# Antibody edits against a BrnT family toxin

The target is a bacterial BrnT family toxin: MAQLAFLDKNRVILEDLEHSDDEKRYYCLGKIAEGVLTVRFTYRKKQIRIIGAGYWRKGKQIYERENKVH

The starting antibody Fv, numbered sequentially along each chain: VH: QVQLVQSGAEVKKPGSSVKVSCKASGGTFSYYGVGWVRQAPGQGLEWVGSVFPVFDNVNYARKFQGRVTITADKSSNIAYMELTSLRFEDTAVYYCARIEILVSKSPEPSINMTMDVWGQGTTVTVSS VL: QSALTQPPSASGSPGQSVTISCTGTYNDDDDSAPVSWYQQHAGKVPKLMIFEDSKRPSGVPDRFSGSKSGNTASLTVSGLQAEDEADYYCSSADFLHLLFVFGGGTKLTVL

Computed backbone of the complex, before any changes:
């Protein structure tokens, strides 16, 4: 499920500045069949580690704004 | 079991273009990717680029950026690699390979990918 | 571009074990990306032997094993047989950027 968000060519990657104390954390906002999924992850040495995933209203809004979709 | 069948050998002149096809049989691409890997005579394997057909998501090795176009036709289960402005050093066997997305949960959730099924290869010879 | 370094050749006698190394760049001193290993007999297509450092696809004999320590992955072929004579390539991938990298290859000779 979460891996599909990363394959969206219109995905949006954001750094989670609030939680990047000792290891940088990111959000991937990507459209899948069920909607715009927000995936929280770390990325180090070419490896993605998933922290969590969910349908985040602010994430959907950011995705739509960055891709000019409503 | 899925098999990848590639188009036949090509002989091309420098400056021309080649388009190699790769058809999946015994299954569909679905969420799999298709990678293109070439091997010049006596040389190693070199990644050219990849496509994830369902997502129309394409990426190319920097060396080929601007000369390669990788596409896929989801309805026919065929991926294509087109290489333009051919040079003598583009003489190689060009392989397509299916990219499997690997999701591991232990010890922590991670996402990786590998090339699990390979086509038979297409020999492209660039000769004047 | 990241590089994977393999020795150009390796050899062993029938029944022995041979280990082929695959080392990432100097700047990677933490965990490295998972490594796959491919076998290619002369004139044949590559075949996936190991994925995710140590896992074998169905049909690959258990005398082929993989491991990784730090920035170096290893393929070990135990009980060496004449048919193991082939080129062996390591590879890694970056799923975030949809990139693959291959090592330069190792020619394994059975003496």
């Amino acid at each position: 499920m979460a891996q599909l968000a990363f394959l969206d060519k219109n995905r949006v990657i954001l750094e989670d500045l609030e939680h990047s104390d000792d290891e940088k954390r990111y959000y991937c906002l990507g459209k899948i069949a069920e909607g715009v999924l927000t995936v929280r992850f770390t990325y180090r040495k070419k490896q993605i580690r998933i922290i969590g995933a969910g349908y985040w209203r602010k994430g959907k809004q950011i995705y739509e704004r960055e891709n000019k979709v409503h | 079991q899925v098999q990848l069948v590639q188009s036949g050998a090509e002989v091309k002149k420098p400056g021309s273009s080649v388009k190699v096809s790769c058809k999946a049989s015994g299954g569909t691409f679905s969420y799999y990717g298709v990678g293109w890997v070439r091997q010049a005579p006596g040389q190693g394997l070199e990644w050219v680029g990849s496509v994830f057909p369902v997502f129309d998501n394409v990426n190319y090795a920097r060396k080929f950026q601007g000369r390669v176009t990788i596409t896929a036709d989801k309805s026919s289960n065929i991926a294509y690699m087109e290489l333009t402005s051919l040079r003598f050093e583009d003489t190689a066997v060009y392989y397509c390979a299916r990219i499997e997305i690997l999701v591991s949960k232990s010890p922590e959730p991670s996402i990786n990918m590998t090339m699990d099924v390979w086509g038979q290869g297409t020999t492209v010879t660039v000769s004047s | 571009q990241s590089a994977l370094t393999q020795p150009p050749s390796a050899s062993g006698s029938p029944g022995q074990s041979v280990t082929i190394s695959c080392t990432g760049t100097y700047n990677d001193d933490d965990d490295s990306a998972p490594v796959s290993w491919y076998q290619q007999h002369a004139g044949k297509v590559p075949k996936l032997m190991i994925f995710e450092d140590s896992k074998r696809p169905s049909g690959v004999p258990d005398r082929f094993s993989g491991s990784k320590s730090g920035n170096t992955a290893s393929l070990t072929v135990s009980g060496l047989q004449a048919e193991d004579e082939a080129d062996y390539y390591c590879s890694s991938a970056d799923f975030l950027h949809l990139l693959f990298v291959f090592g330069g290859g190792t020619k394994l000779t059975v003496l």

All structures and binding outcomes here are computed predictions, not measurements.

## The VL loops and VH CDR-H3

Trial 1, VL L96V in CDR-L3, is predicted to destabilize the complex severely. VL Leu96 rests against target Phe6, Phe41, Tyr43 and Ile48, and makes a backbone hydrogen bond to target Arg11. With valine, the model finds no reliable pose, so there are no new contacts to compare. A shorter, β-branched side chain probably cannot fill this hydrophobic site. The starting design remains the current lead.

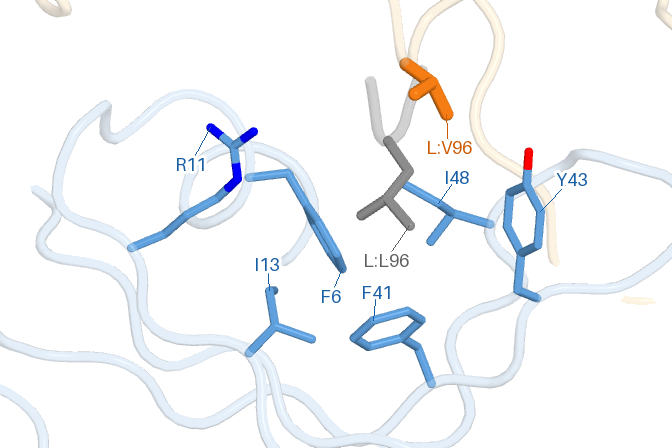
VL L96V, with the old side chain in gray, the new one in orange, and target Phe6, Arg11, Ile13, Phe41, Tyr43 and Ile48 in blue. Each close-up shows one of several predicted models, with close polar atoms joined by dashes; the discussion ignores those that don't recur across predictions.

Trial 2, VL D30E in CDR-L1, leaves predicted binding about the same and is not kept. VL Asp30 only grazes target Arg44 and Lys45, and glutamate likewise grazes Lys45 and Lys46. Elsewhere, VL Leu98 comes to lie against target Leu7. The longer acid keeps its charge but still forms no salt bridge.

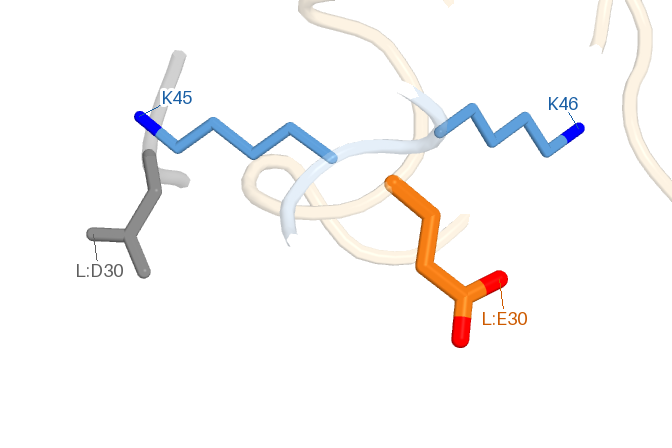
VL D30E near target Lys45 and Lys46, with the old binder overlaid on the new pose.

Trial 3 makes VH N112Y in CDR-H3, and by the model the variant is far less likely to bind. VH Asn112 only brushes target Gln47, yet the tyrosine variant cannot be placed with confidence. So slight a contact does not explain the loss, though the ring might disturb the loop's shape. Asparagine stays.

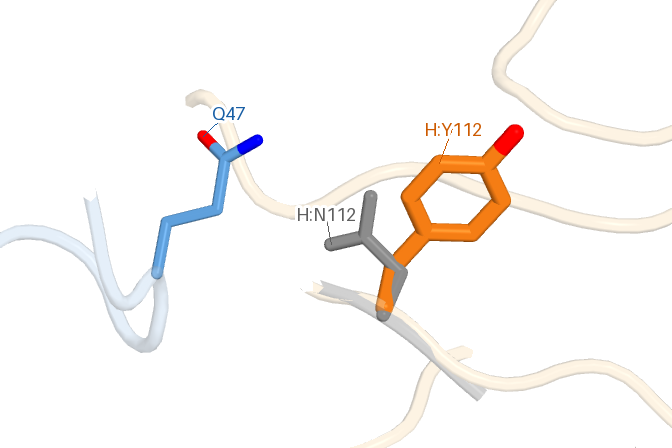
VH N112Y beside target Gln47.

## VH CDR-H2 and VL CDR-L1

Trial 4, VH F52W in CDR-H2, is predicted to stabilize the complex and gives a new current lead. Both rings lie against Leu7 on the target's helix, and the larger indole may cover that leucine more fully. VL Leu98 also gains contact with target Leu7, although the same contact came without benefit in trial 2.

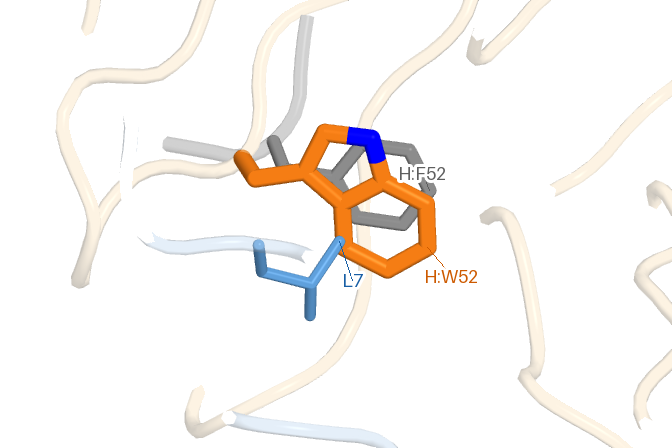
VH F52W beside target Leu7.

In trial 5, VL D30S makes no appreciable difference to predicted stability and is set aside. The aspartate's faint contact with target Lys45 disappears with serine, while VL Tyr26 settles against target Lys46. The charge at VL position 30 seems to contribute little.

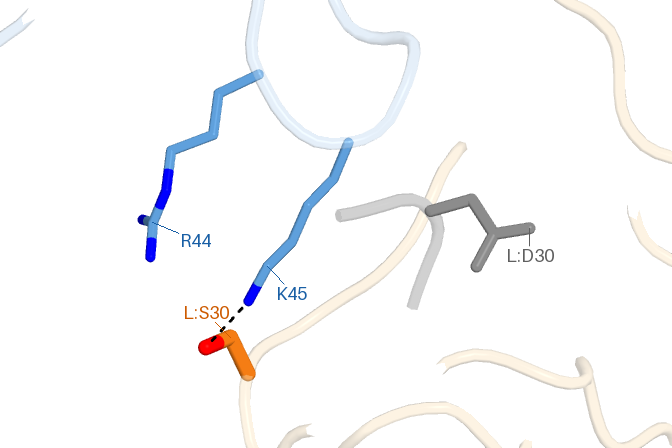
VL D30S near target Arg44 and Lys45, with the old binder overlaid on the new pose.

Trial 6, VL A33H in CDR-L1, makes binding less likely, by the model. In the current lead, VL Ala33 only skims target Lys45, Lys46 and Gln47, whereas histidine presses against Lys46. An added contact need not be favorable: the ring may crowd a loop that runs close to the target. Alanine is retained.

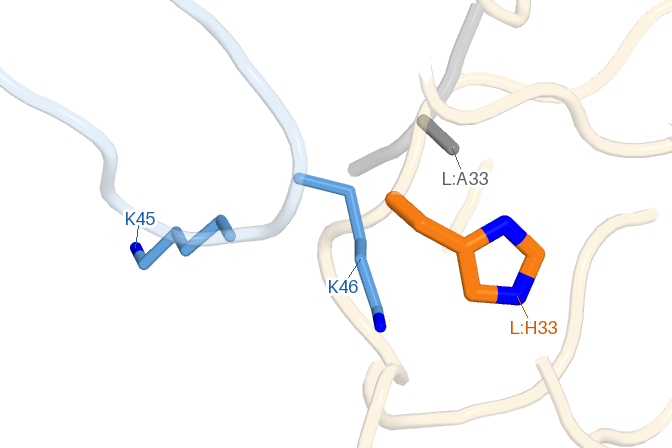
VL A33H beside target Lys45 and Lys46.

## CDR-L3, CDR-H3 and their surroundings

Trial 7 combines VH K105S/VL L96F, and the pair is predicted to stabilize the complex. Both edits enter the current lead. In CDR-H3, neither VH Lys105 nor serine holds a lasting target contact. VL Phe96 keeps all of leucine's contacts and adds packing against target Arg11 and Ile13, while VH Asp56 gains a backbone hydrogen bond to target Lys9. Better filling of the hydrophobic site would fit both this result and the loss with valine, but neither edit is tested alone, so the credit cannot be assigned.

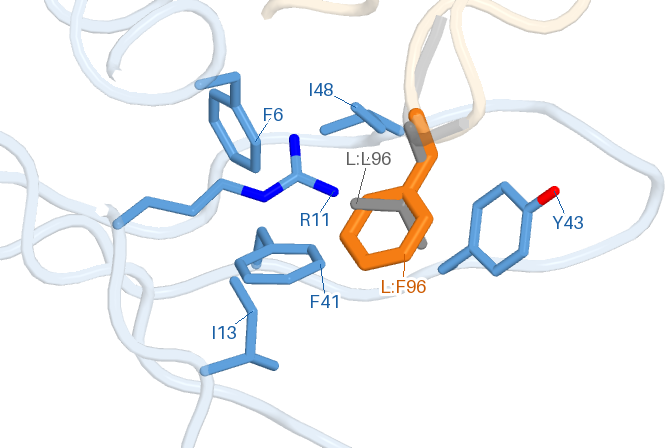
VL L96F among target Phe6, Arg11, Ile13, Phe41, Tyr43 and Ile48.

Trial 8, VL D94F in CDR-L3, is predicted to destabilize the complex greatly and is dropped. VL Asp94 hydrogen-bonds to target Tyr43 and lies against Tyr43 and Lys46. With phenylalanine, no dependable pose emerges. The ring cannot replace the carboxylate as a hydrogen-bond acceptor, and it removes a negative charge beside a lysine, either of which could matter.

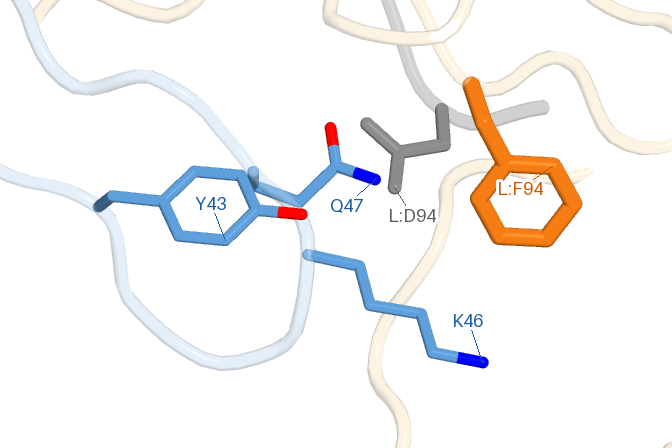
VL D94F with target Tyr43, Lys46 and Gln47.

With VL A93T in trial 9, the design is about as likely to bind as the current lead, by the model. Alanine and threonine both just reach target Lys46, suggesting that this CDR-L3 position tolerates a little extra bulk without using it. The edit is not adopted.

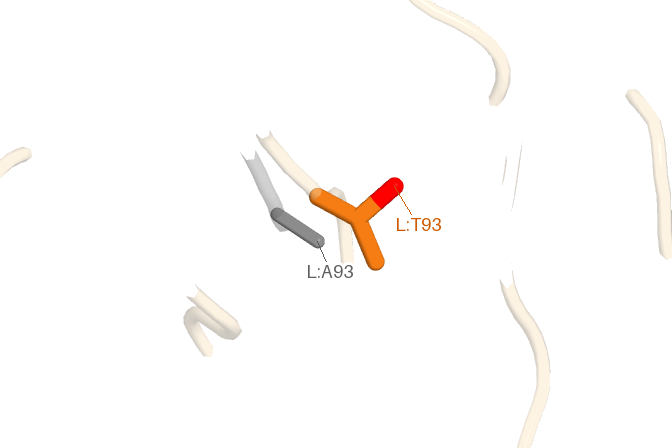
VL A93T, with no target residue close enough to be drawn.

Trial 10 combines VH V103G/VL P34M, and the pair is predicted to destabilize the complex. In CDR-H3, glycine loses the packing of VH Val103 against target Gln3. In CDR-L1, methionine only brushes target Gln47, where VL Pro34 sits snugly. VH Ile101 also leaves target Gln3, VH Ile111 leaves target Phe6, and VH Pro109 loses its backbone hydrogen bond with target Ile50. Adding glycine and removing proline could each loosen a loop, but their effects are not separated. Neither is kept.

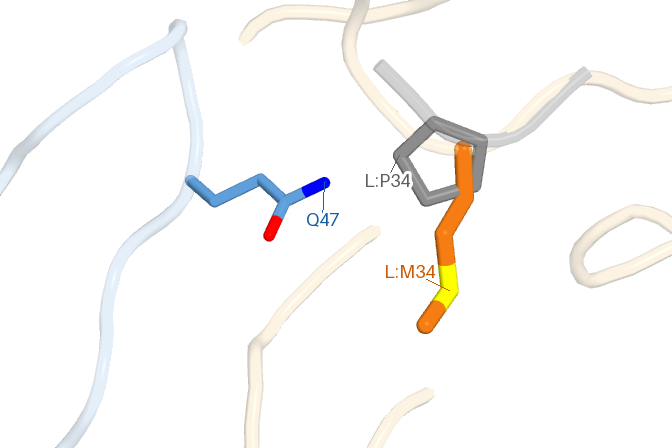
VL P34M beside target Gln47.

## The VH loops along the target helix

Trial 11, VH N57F/V103S, leaves the design much less likely to bind, by the model. VH Asn57 in CDR-H2 hydrogen-bonds to the backbone of target Leu7 and leans on Lys9. Phenylalanine touches both but cannot make that bond. VH Ser103 trades packing against target Gln3 for a hydrogen bond. The backbone bond from VH Asp56 to target Lys9 also goes, as does the packing of VL Phe96 against target Arg11. Lost backbone bonds are a plausible cost, though either edit may be responsible, and both are discarded.

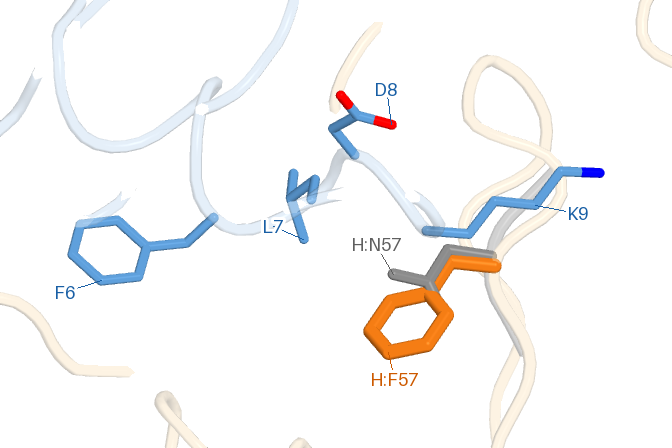
VH N57F with target Phe6, Leu7, Asp8 and Lys9.

In trial 12, the CDR-H2 pair VH F55Y/D56N is predicted to destabilize the complex. VH Tyr55 covers target Leu4 and Leu7 as phenylalanine does. VH Asn56, however, scarcely reaches target Lys9, losing aspartate's salt bridge and backbone hydrogen bond. This points toward the missing charge, without excluding an effect of the new hydroxyl. The current lead stands.

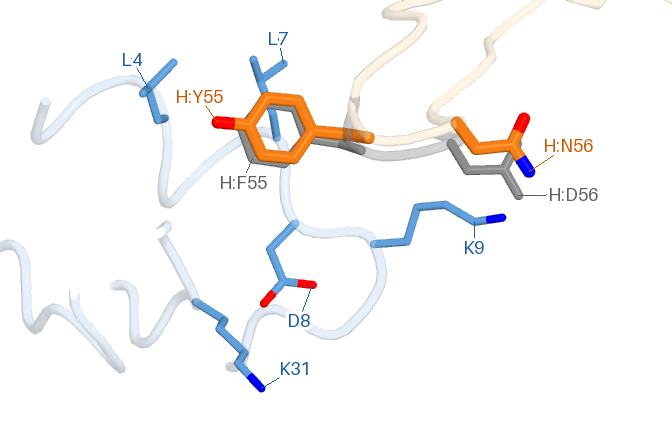
VH F55Y/D56N with target Leu4, Leu7, Asp8, Lys9 and Lys31.

Trial 13 makes VH Y31W/N57D, which the model finds far less likely to bind. In the current lead, VH Tyr31 of CDR-H1 rests on target Leu4, and VH Asn57 bonds to the backbone of target Leu7. The variant has no reliable pose. Tryptophan may be too bulky, or aspartate may fail because its side chain cannot donate a hydrogen bond. Neither edit goes forward.

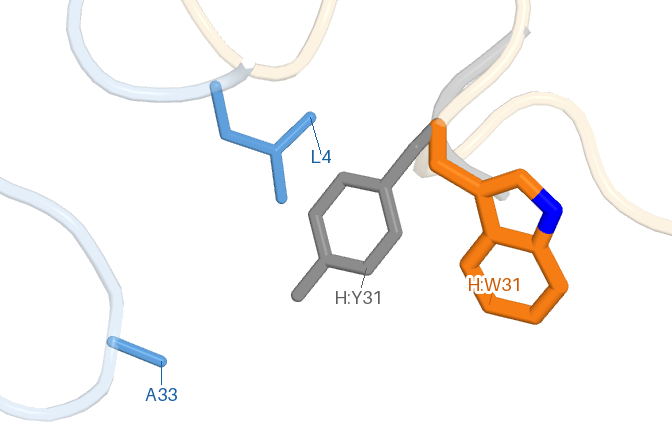
VH Y31W near target Leu4 and Ala33, with the variant overlaid on the earlier design's pose.

For trial 14, VH Y31F/VL P34K, the prediction is a strongly destabilized complex. The original residues meet target Leu4 and Gln47 respectively, and the variant's placement is uncertain. Phenylalanine removes only a hydroxyl, while lysine frees the backbone and brings positive charge toward a basic stretch of the target. The latter looks more disruptive, but the trial cannot tell them apart. Both are dropped.

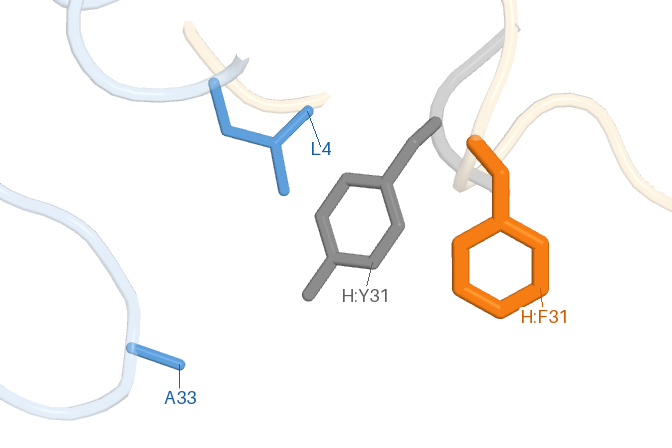
VH Y31F near target Leu4 and Ala33, with the variant overlaid on the earlier design's pose.

## The target strands from Tyr43 to Ile51

Trial 15, VL D94I, makes binding far less likely, by the model, and is rejected. Isoleucine loses aspartate's hydrogen bond and packing with target Tyr43 and only grazes Lys46. VL Ser2 loses its hydrogen bond to target Lys46, and VL Phe96 and His97 no longer pack against target Arg11 and Tyr43 respectively. A contact gained between VH Ile101 and target Leu7 does not compensate. Together with trial 8, this suggests that the site needs aspartate's polar chemistry.

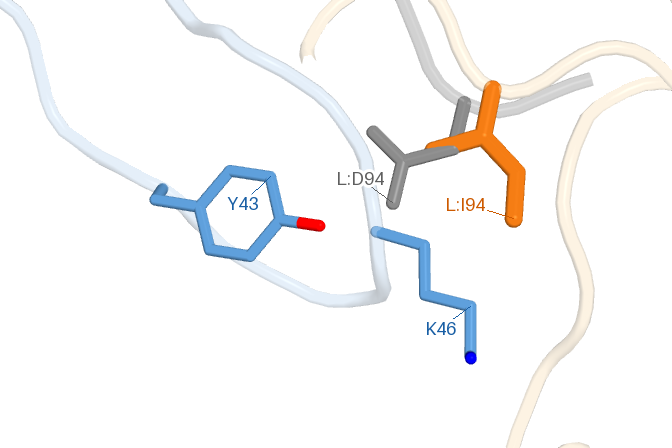
VL D94I beside target Tyr43 and Lys46.

Trial 16 repeats VL D30E on the current lead, and predicted stability is essentially unchanged. Aspartate skims target Lys45, and glutamate finds no persistent partner, as befits a peripheral position. Aspartate stays.

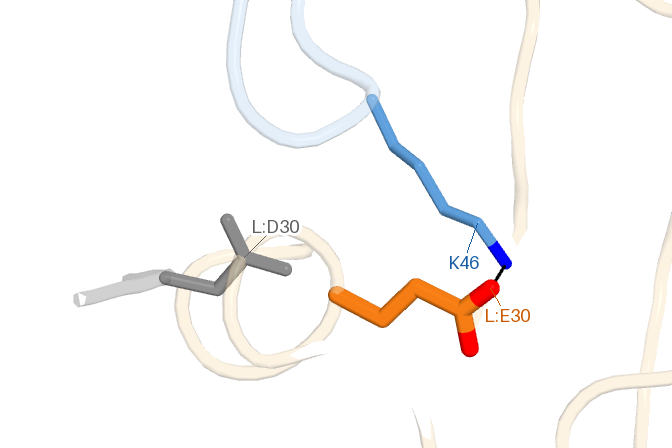
VL D30E near target Lys46, with the old binder overlaid on the new pose.

Trial 17, VH S110I in CDR-H3, makes binding more likely, by the model, and is kept. Serine lightly touches target Gln47, Ile48 and Arg49, whereas isoleucine nestles against Gln47 and Arg49. It probably covers the aliphatic stems of these polar residues, and its β-branching may suit a loop that pairs with a strand. Elsewhere, VH Glu108 gains packing against target Ile51 and VL Asp29 forms a salt bridge with target Lys45, while VH Ile111 loses contact with target Phe6.

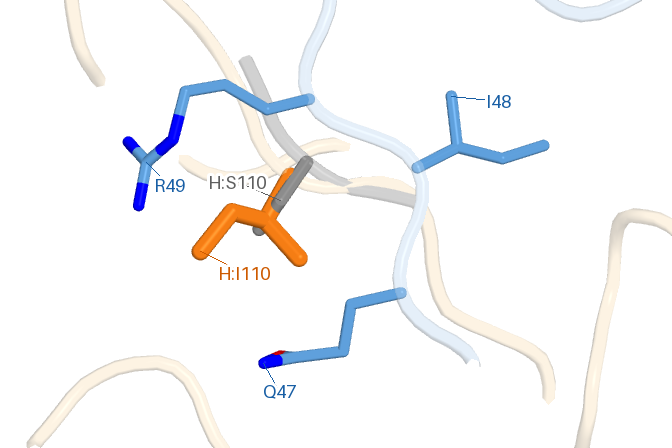
VH S110I with target Gln47, Ile48 and Arg49.

## The interface as a whole

The best design carries VH F52W/K105S/S110I and VL L96F. By the model it is far more likely to bind than the starting design, and its interface is predicted with confidence.

Its sequence: VH: QVQLVQSGAEVKKPGSSVKVSCKASGGTFSYYGVGWVRQAPGQGLEWVGSVWPVFDNVNYARKFQGRVTITADKSSNIAYMELTSLRFEDTAVYYCARIEILVSSSPEPIINMTMDVWGQGTTVTVSS VL: QSALTQPPSASGSPGQSVTISCTGTYNDDDDSAPVSWYQQHAGKVPKLMIFEDSKRPSGVPDRFSGSKSGNTASLTVSGLQAEDEADYYCSSADFFHLLFVFGGGTKLTVL

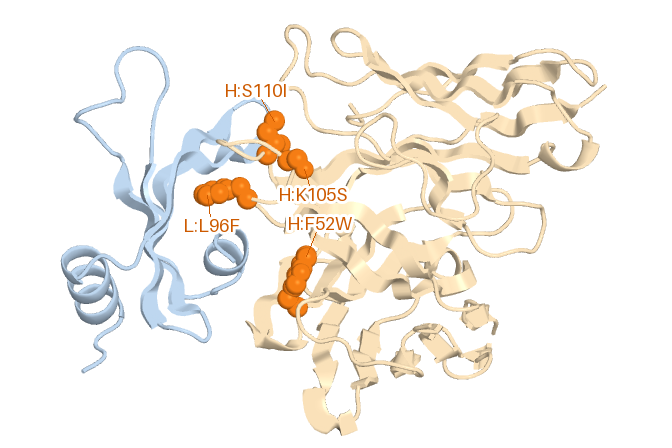
The final complex, with the target in pale blue, the binder in pale orange, and side chains that differ from the start as orange spheres.

The predictions favor large hydrophobic side chains on two target surfaces. VL Phe96 occupies the site around target Phe6, Ile13, Phe41, Tyr43 and Ile48, with VL Phe95 alongside. The rings of VH Tyr31, Trp52 and Phe55 cover the target helix at Leu4 and Leu7. Along the target strand, the favored arrangement has VH Pro109 and Ile111 bonding backbone to backbone with target Ile50 and Ile48, and a branched hydrophobic residue between them at VH position 110.

They also favor keeping specific polar partners: VL Asp94 for target Tyr43 and, on the weaker evidence of paired edits, VH Asp56 for target Lys9 and VH Asn57 for the backbone of target Leu7. Paired edits likewise argue for leaving VH Tyr31, VH Val103 and VL Pro34 alone. The edits tried at VL positions 30 and 93 change little. The predictions weigh against a smaller side chain at VL position 96, a hydrophobic one at VL position 94, and bulky rings at VL position 33 or VH position 112.